# Binding a helical face of a protein tyrosine phosphatase

The site on this protein tyrosine phosphatase posed a problem of mixed chemistry. Its helices presented leucines, alanines and a tryptophan, interspersed with acidic side chains and bordered by polar loops. A binder had to cover the nonpolar surface without leaving the neighboring charges and backbone groups short of partners.

The target sequence was: MKRTIVFVCTGNICRSPMAEYLFRAHIASQSDIRVCSAGVMTGYGQPASRYAVKAMNELGVDMNAHRSQPVTQELVDAAELLVVMTEGHRDVLLSRYPQAASRVALLKSFDTQARDVDVLDPIGLSLDVYRHVRDEIAAALWGLDLQLQENKPEEEK

The starting design, a 67-residue minibinder, was: MIEILEIKEPANFVMVKVKAGGRESLILVPKSVIRKYAGDDASSEERKRVAAELARRRVRRRLARRR

Structure prediction before any mutation:
């Protein structure tokens, strides 16, 4: 069974695409997880922001192929887990898809050292802010991966 | 076989590029996790050694579970 993880932010050009590309690179040796990202207030086809691309290039992760997409019913239905960047994203998502409540989680809930729950929106801010946001995302992804491994259903014999 | 290709240390994590089974992964090990194993006063060299071991364990666990 293919497990789909969807990262969600507002525009799907900064935070959620960085999360998508970092996580896909993190789990690249594992073929049973599909990684996507989407936005609650966006359309199709926008590239990632230049500073997101630049911050990710510093780690050798190329996200130039990224194109924005909205959260759709099809993505929600496919998702084992919808990982949102902020409580506001969770509220918008659940107002539209209330049946997904048990499958929505805040990204920073997977970081046991996090002192707040929201990932800062870097849009319009400096490259250093994008680097900070990238690094906060990366720290949470370590815990997310661990949790997905611990919760993975065993194949029955 | 798990091969370490590259290690870098950005501010909040150690990045370990790993090759296993013909695939490359980028394992991002948070410094908070590394400190649990190496302590708060570990050198950069010790942090990188610990991160590499943690990255190998994570990849090994994934490979063992692909059945």
């Amino acid at each position: 069974m293919k497990r789909t993880i969807v990262f969600v932010c507002t525009g799907n050009i900064c935070r959620s695409p960085m999360a998508e590309y970092l996580f896909r690179a993190h789990i690249a040796s594992q073929s049973d997880i599909r990684v996507c990202s989407a936005g609650v207030m966006t359309g199709y086809g926008q590239p990632a922001s230049r500073y997101a691309v630049k911050a990710m290039n510093e780690l050798g992760v190329d996200m130039n192929a990224h194109r924005s997409q909205p959260v759709t019913q099809e993505l929600v239905d496919a998702a084992e887990l919808l990982v949102v960047m902020t409580e506001g994203h969770r509220d918008v998502l659940l107002s539209r898809y209330p049946q997904a409540a048990s499958r929505v989680a805040l990204l920073k809930s997977f970081d046991t050292q996090a002192r707040d729950v929201d990932v800062l929106d870097p849009i319009g801010l400096s490259l250093d802010v994008y680097r900070h946001v990238r690094d906060e995302i990366a720290a949470a992804l370590w815990g997310l991966d661990l949790q997905l491994q611990e919760n993975k259903p065993e194949e029955e014999k | 076989m798990i091969e370490i290709l590259e290690i870098k240390e950005p501010a909040n994590f150690v990045m370990v590029k790993v090759k296993a089974g013909g695939r490359e992964s980028l394992i991002l090990v948070p410094k908070s996790v590394i400190r649990k194993y190496a302590g708060d006063d570990a050198s950069s060299e010790e942090r990188k050694r610990v991160a590499a071991e943690l990255a190998r364990r994570r990849v090994r666990r994934r490979l063992a579970r692909r059945r």

All structures and binding outcomes described here were computed, and none was measured.

In the starting model, the binder's third strand lay across target Leu22, Ala25, His26 and Trp142. Its second strand reached target Leu59, and its second helix presented arginines to target Asp145 and the surrounding polar residues. Each variant was made from the current lead, initially this design, and compared with it. Edits always refer to binder residues.

## The third strand and the helix beside it

The first variant, Leu28Phe, was predicted to be beneficial. Leucine had rested against target Leu22 and Ala138. The phenyl ring kept both, reached His26 and Leu141 as well, and its backbone hydrogen-bonded to His26. The larger side chain probably filled this mostly nonpolar patch better, outweighing some contacts lost at binder positions 12, 13 and 30. This variant became the current lead.

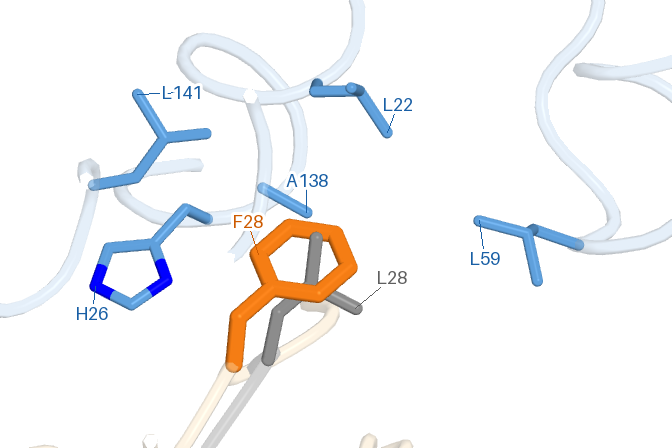
Leu28Phe is shown with target Leu22, His26, Ala138 and Leu141, with the old side chain in gray, the new one in orange and target residues in blue. Only one of the repeated predictions is pictured each time, with dashes for its possible hydrogen bonds; a bond that most other predictions lack is treated as absent in the text.

The combination of Arg23Lys, Val29Met and Arg62Trp was computed to be unfavorable. Lys23 met target Ser29, and Met29 stayed on target Trp142 as valine had. Binder Arg62 had hydrogen-bonded to target His26 and formed a salt bridge with Asp145, whereas tryptophan lay against target Ser31, Ile33 and Gln149. Losing those polar bonds was a plausible cost, though the edit was not isolated.

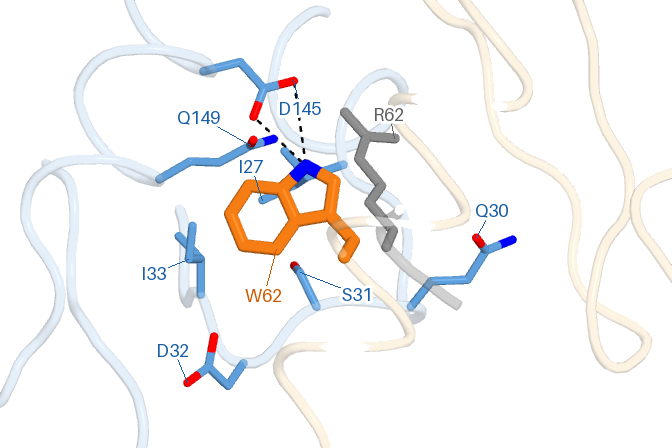
Arg62Trp is shown with target Ser31, Ile33, Asp145 and Gln149.

The calculation strongly disfavored Met15Phe with Arg58Tyr. Binder Met15 had touched target Leu59, and Arg58 had lain on target Trp142 while pairing with Asp145. The variant could not be placed reliably on the target, so neither ring's contacts could be read. Added bulk or the lost charge could have been responsible.

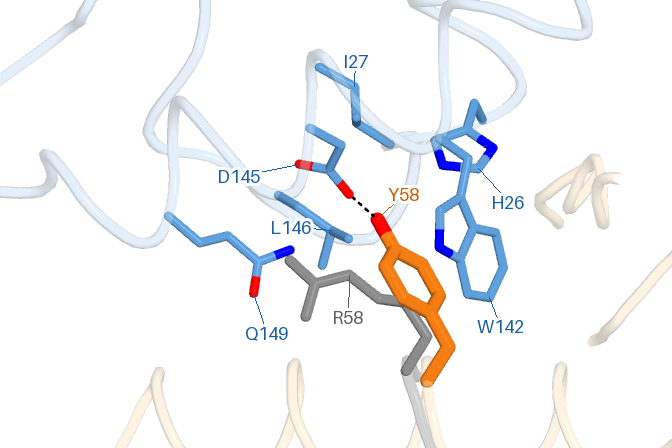
Arg58Tyr is shown with target Trp142, Asp145 and Gln149.

Ile27Leu was predicted to be harmful. The binder's isoleucine had touched both target His26 and Trp142, but leucine retained only His26. The backbone hydrogen bond from binder Leu26 to His26 also disappeared, as did one between binder Lys8 and the backbone of target Glu58. Since the two side chains are isomers, shape was the likely issue, and β-branched residues generally suit strands.

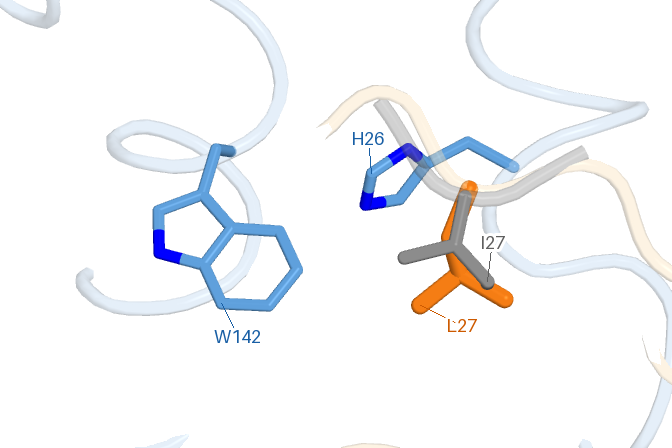
Ile27Leu is shown with target His26 and Trp142.

Leu26Lys also proved unfavorable in the calculation. Lysine preserved the backbone pairing with target Ala25 and extended to Gly60 and Val61, but the backbone bond to His26 was lost. Binder Met15 also left target Leu59, and Phe28 left target Leu141. The longer, charged side chain may have unsettled the nonpolar packing around it.

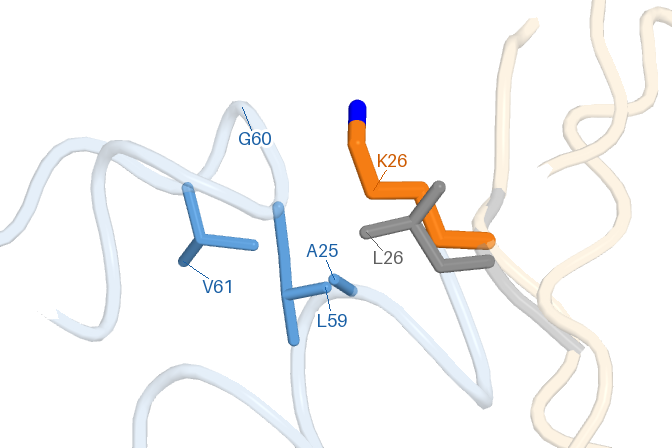
Leu26Lys is shown with target Ala25, Leu59, Gly60 and Val61.

## The helix tip and the strand surface

Together, Arg65Trp and Arg66Asn were predicted to be neutral. Tryptophan lay against target Lys152, removing a close approach of two positive charges. Where binder Arg66 had only grazed the target loop, asparagine hydrogen-bonded to the backbone of Ser29 and Ser31 and touched Gln30. These attractive-looking contacts brought no net gain, and the current lead was retained.

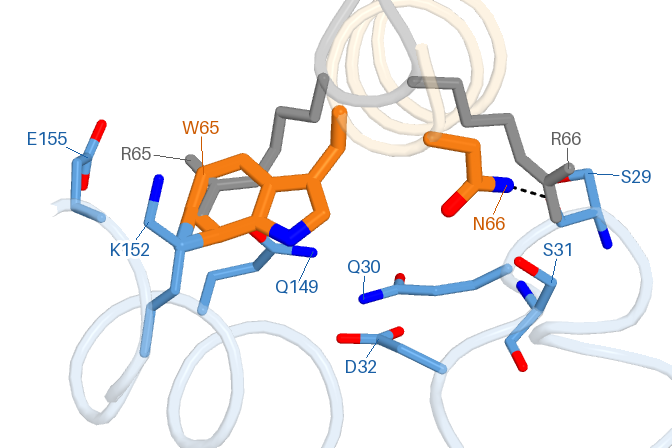
Arg65Trp and Arg66Asn are shown with target Ser29, Gln30, Ser31 and Lys152.

A variant carrying Ala11Leu, Leu26Pro and Phe28Tyr was predicted to be deleterious. Leu11 gained a backbone hydrogen bond to target Asp135, which alanine had scarcely reached. Tyr28 kept the phenylalanine's contacts and added a bond to the backbone of target Leu22. Pro26, however, lost the backbone bonds to target Ala25 and His26, and binder Met15 came off target Leu59. Proline has no amide hydrogen to donate, which made it the likeliest culprit of the three.

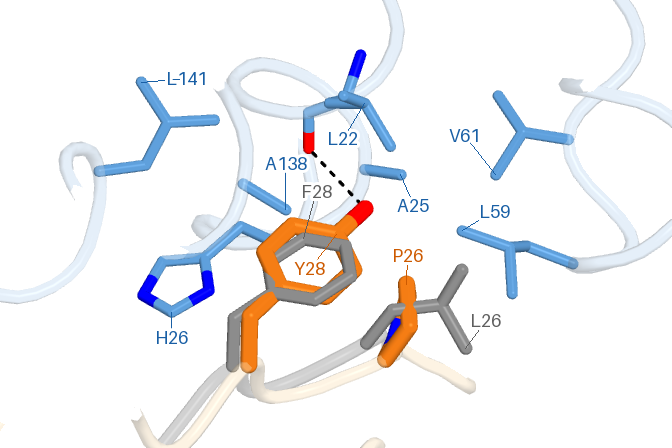
Leu26Pro and Phe28Tyr are shown with target Leu22, Ala25, His26 and Leu141.

The charge reversal Arg65Asp was computed to be harmless but no help, and was not kept. It replaced the like-charge approach to target Lys152 with a salt bridge. Ion pairs at an exposed rim often gain little over hydration, which could explain why the sign of this charge mattered so little.

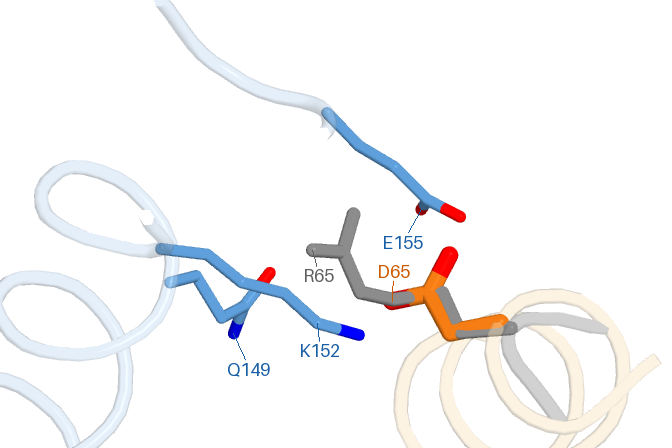
Arg65Asp is shown with target Gln149, Lys152 and Glu155.

On its own, Arg23Lys was predicted to be neutral. Arginine had brushed target Ala28, and lysine made similarly faint contact with Ala28 and Ser29. The current lead stood, and the result suggested that the earlier penalty in this edit's company had come from Val29Met, Arg62Trp or both.

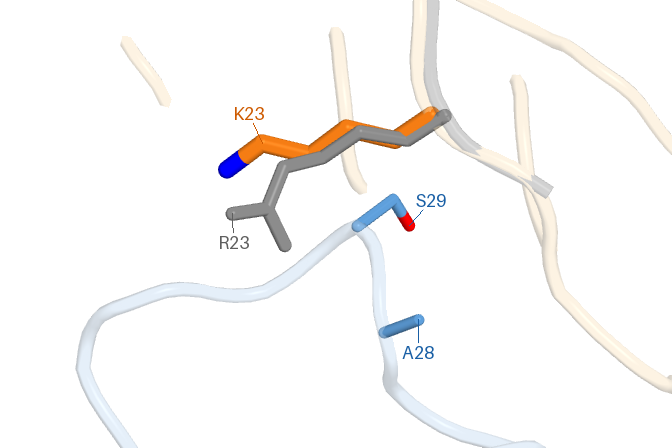
Arg23Lys is shown with target Ala28 and Ser29.

Asn12Tyr paired with Ser25Ile was disfavored by the calculation. Tyr12 only skimmed target His132 and Glu136, much as asparagine had skimmed Asp135, Glu136 and Ala139. Ile25 settled against target Ala28, where serine had made only light contact. These small changes did not explain the decline.

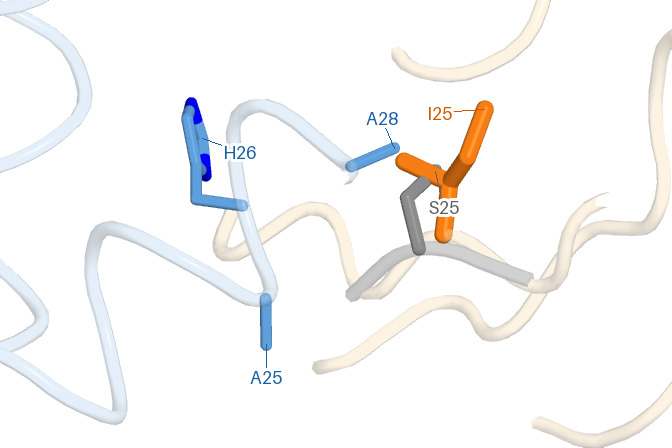
Ser25Ile is shown with target Ala25, His26 and Ala28.

For Pro30Phe with Arg62Glu, the prediction was severely deleterious. Binder Pro30 had sat on target Trp142, and Arg62 had linked target His26 and Asp145. No dependable bound arrangement emerged for the variant. Glutamate could have repelled Asp145 and the phenyl ring could have crowded Trp142, but the two effects could not be separated.

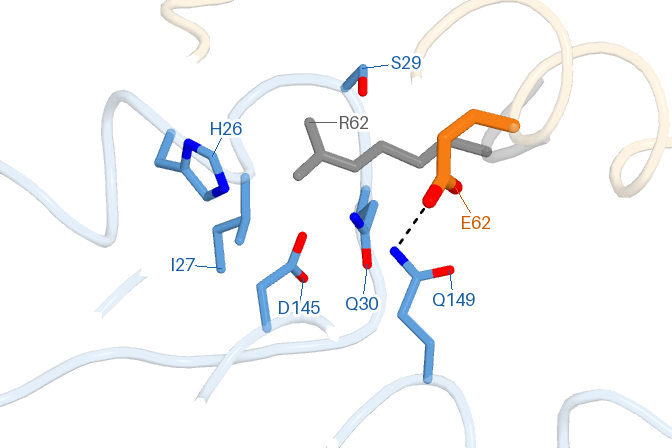
Arg62Glu is shown with target His26, Ile27 and Asp145.

## The first strand and the flanking loops

Pro10Leu was computed to be strongly favorable and gave a new current lead. Proline had made glancing contact with target Asp135, and leucine added only a light touch on target Leu59. That was too little to explain so large an effect. Replacing proline may have let the first strand adopt a better backbone geometry while bringing a nonpolar side chain toward Leu59.

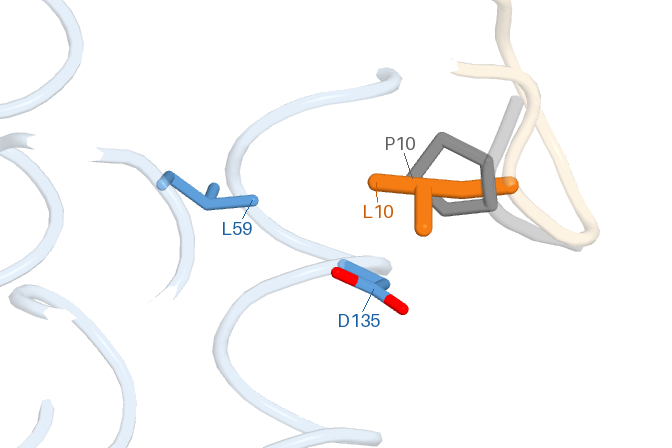
Pro10Leu is shown with target Leu59 and Asp135.

The calculation favored Asn12Arg, Arg23Ile and Arg66Gln as a set. Arg12 formed a salt bridge with target Asp111 and lay against Ala139, replacing asparagine's marginal contacts. Ile23 fitted against target Ala28 and Ser29, which arginine had merely brushed. Gln66 hydrogen-bonded to the Ser29 backbone, where its predecessor had held no persistent contact. Any of these could have offset the loss of binder Leu26's backbone bond to target His26. All three edits entered the current lead.

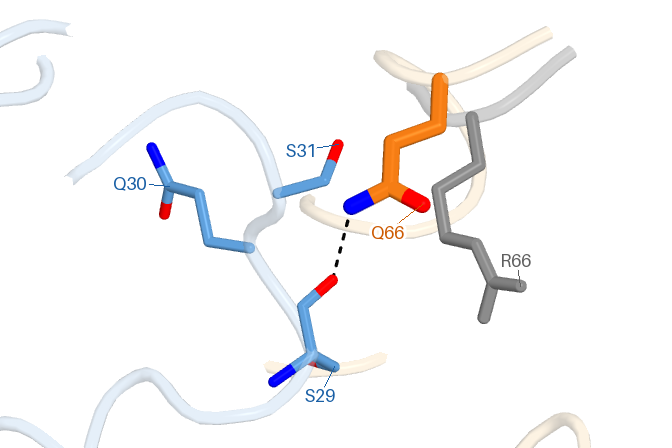
Arg66Gln is shown with target Ser29, Gln30 and Ser31.

## Around target Trp142 and Asp145

Introducing Pro30Asp and Arg58Asp was predicted to be very harmful. Asp30 remained against target Trp142, putting a carboxylate on the indole where proline had been. Asp58 gave up arginine's contact with that ring and replaced the salt bridge to target Asp145 with a close approach of negative charges. Repulsion and the cost of desolvating an acid were both plausible contributors.

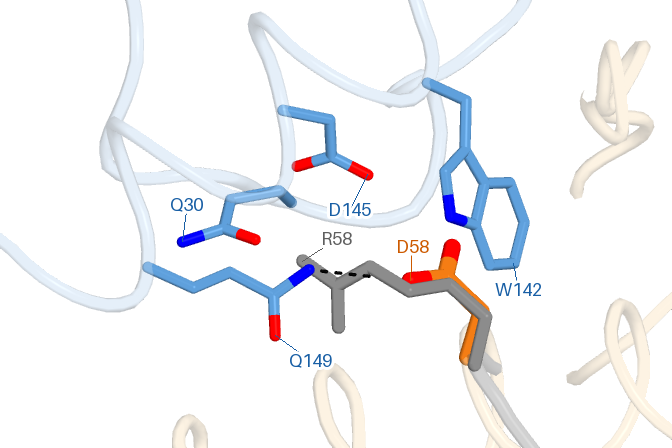
Arg58Asp is shown with target Trp142 and Asp145.

Met15Val, Pro30Trp and Arg58Gln together were also heavily disfavored by the calculation. The original residues had covered target Leu59 (Met15), Trp142 (Pro30 and Arg58) and Asp145 (Arg58). The model gave no trustworthy placement for the variant, leaving the new contacts unknown. Each replacement of binder Pro30 had now accompanied a large predicted loss, though always alongside other edits.

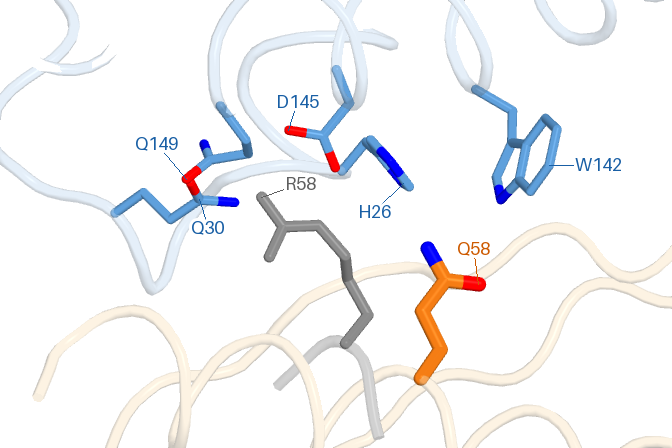
Arg58Gln is shown with target Trp142, Asp145 and Gln149.

Arg35Ala, in the binder's first helix, was predicted to be neutral and was not carried forward. Arginine had only grazed target Gln113, and alanine made no lasting contact. This side chain apparently contributed little to the modelled interface.

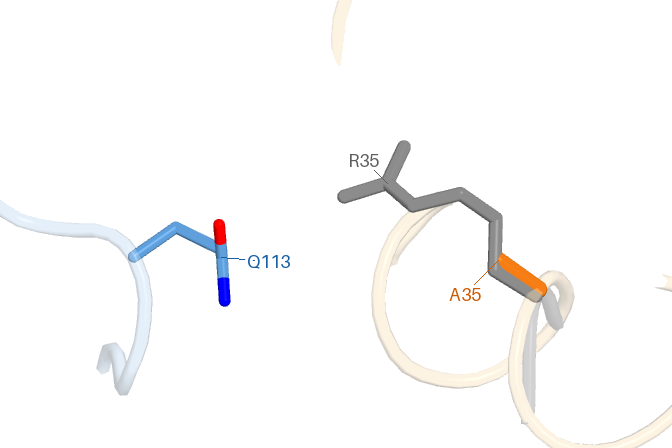
Arg35Ala is shown with target Gln113.

Glu24Asp with Arg58Asn was predicted to be helpful and became the current lead. Asp24, like the glutamate before it, hardly engaged the target near Ala28. Asn58 stayed on target Trp142 and exchanged the salt bridge to Asp145 for a hydrogen bond. Binder Arg62 kept its own bridge to Asp145 while trading a hydrogen bond to the His26 backbone for one to target Gln30, which binder Gln66 now also touched. A compact amide may have let the helix sit better, although Asp24 could have shared the credit. Evidently position 58 did not require a positive charge.

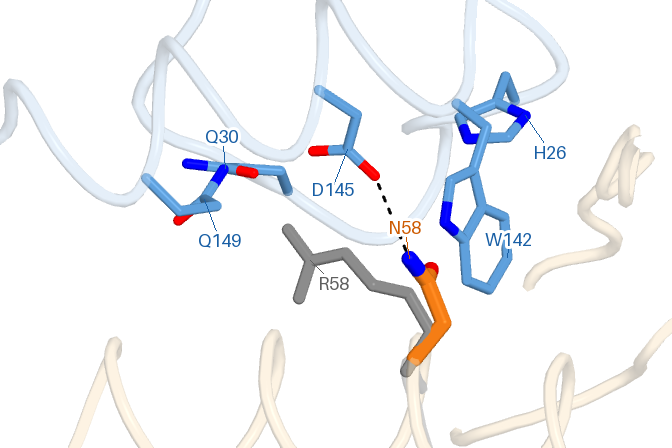
Arg58Asn is shown with target Gln30, Trp142 and Asp145.

The conservative edit Arg62Lys came out neutral in the calculation, so arginine stayed. Lysine preserved the salt bridge with target Asp145 and hydrogen-bonded to the His26 backbone instead of Gln30, while losing contact with target Ile27. Together with the tryptophan and glutamate variants, this suggested that a long, positive side chain mattered more here than any particular hydrogen bond.

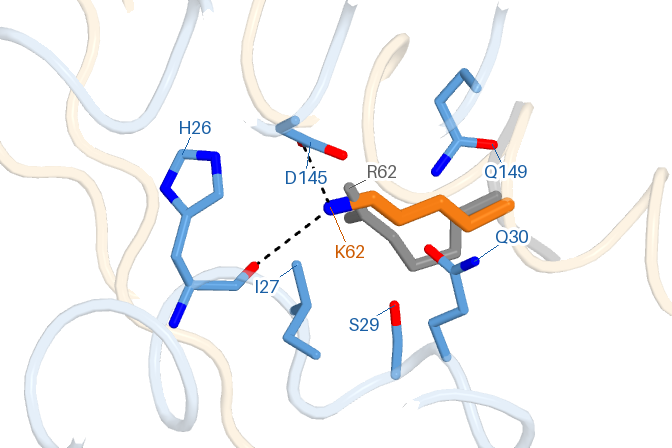
Arg62Lys is shown with target His26, Ile27, Gln30 and Asp145.

Combining Leu10Glu with the reversion Asn58Arg was computed to be unfavorable. Binder Leu10 had by now settled against target Leu59, and glutamate scarcely reached it. Arg58 stayed on target Trp142 and restored the salt bridge with Asp145, yet this did not rescue the variant. Both edits removed residues introduced with earlier gains, so either could have been responsible.

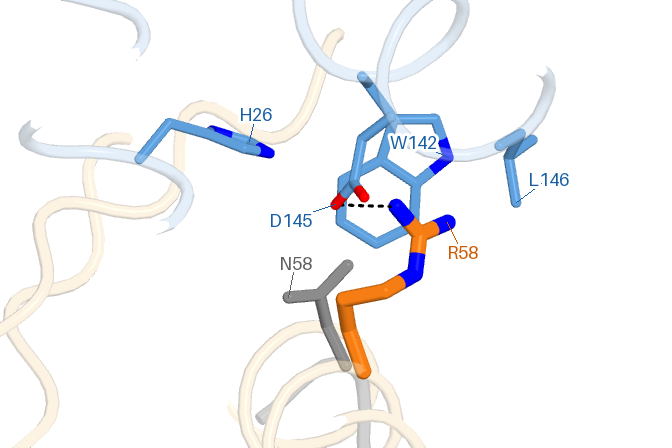
Asn58Arg is shown with target Trp142, Asp145 and Leu146.

## The assembled interface

The best design carried Pro10Leu, Asn12Arg, Arg23Ile, Glu24Asp, Leu28Phe, Arg58Asn and Arg66Gln. It was predicted to bind far better than the starting design, and its interface was modelled with confidence.

Its sequence was: MIEILEIKELARFVMVKVKAGGIDSLIFVPKSVIRKYAGDDASSEERKRVAAELARRNVRRRLARQR

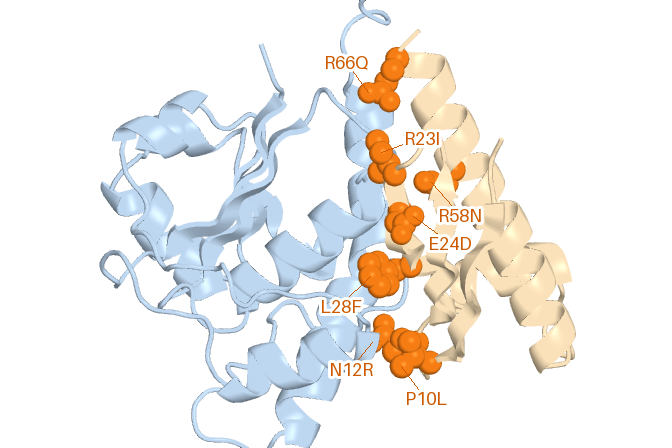
The whole final complex is shown with the target in pale blue, the binder in pale orange and the side chains that differ from the start as orange spheres.

The predictions favored a nonpolar center built on the binder's third strand. Phenylalanine at 28 covered target Leu22, His26, Ala138 and Leu141, and leucine at 26 paired through its backbone with target Ala25. Isoleucine at 27 joined binder Val29, Pro30 and Val33 around target Trp142. Leucine at 10 and Met15 met target Leu59, while binder Phe13 covered target Asp135, Ala138 and Ala139. The clearest single-edit evidence supported Leu10, Leu26, Ile27 and Phe28.

Around that center, the predictions favored arginine or lysine at 62 and asparagine at 58, both facing target Asp145. Arginine at 12 toward target Asp111, with isoleucine at 23 and glutamine at 66 against the target's Ala28 to Ser31 loop, was supported only as a group. Positions 35 and 65 tolerated the changes tried, and a new salt bridge at 65 earned nothing.

The predictions argued against proline at 10, lysine at 26 and leucine at 27. With less certainty, because the edits came in combinations, they also argued against proline at 26, replacing Met15 or Pro30, and placing acids at 10 or at 58 and 62, beside target Asp145.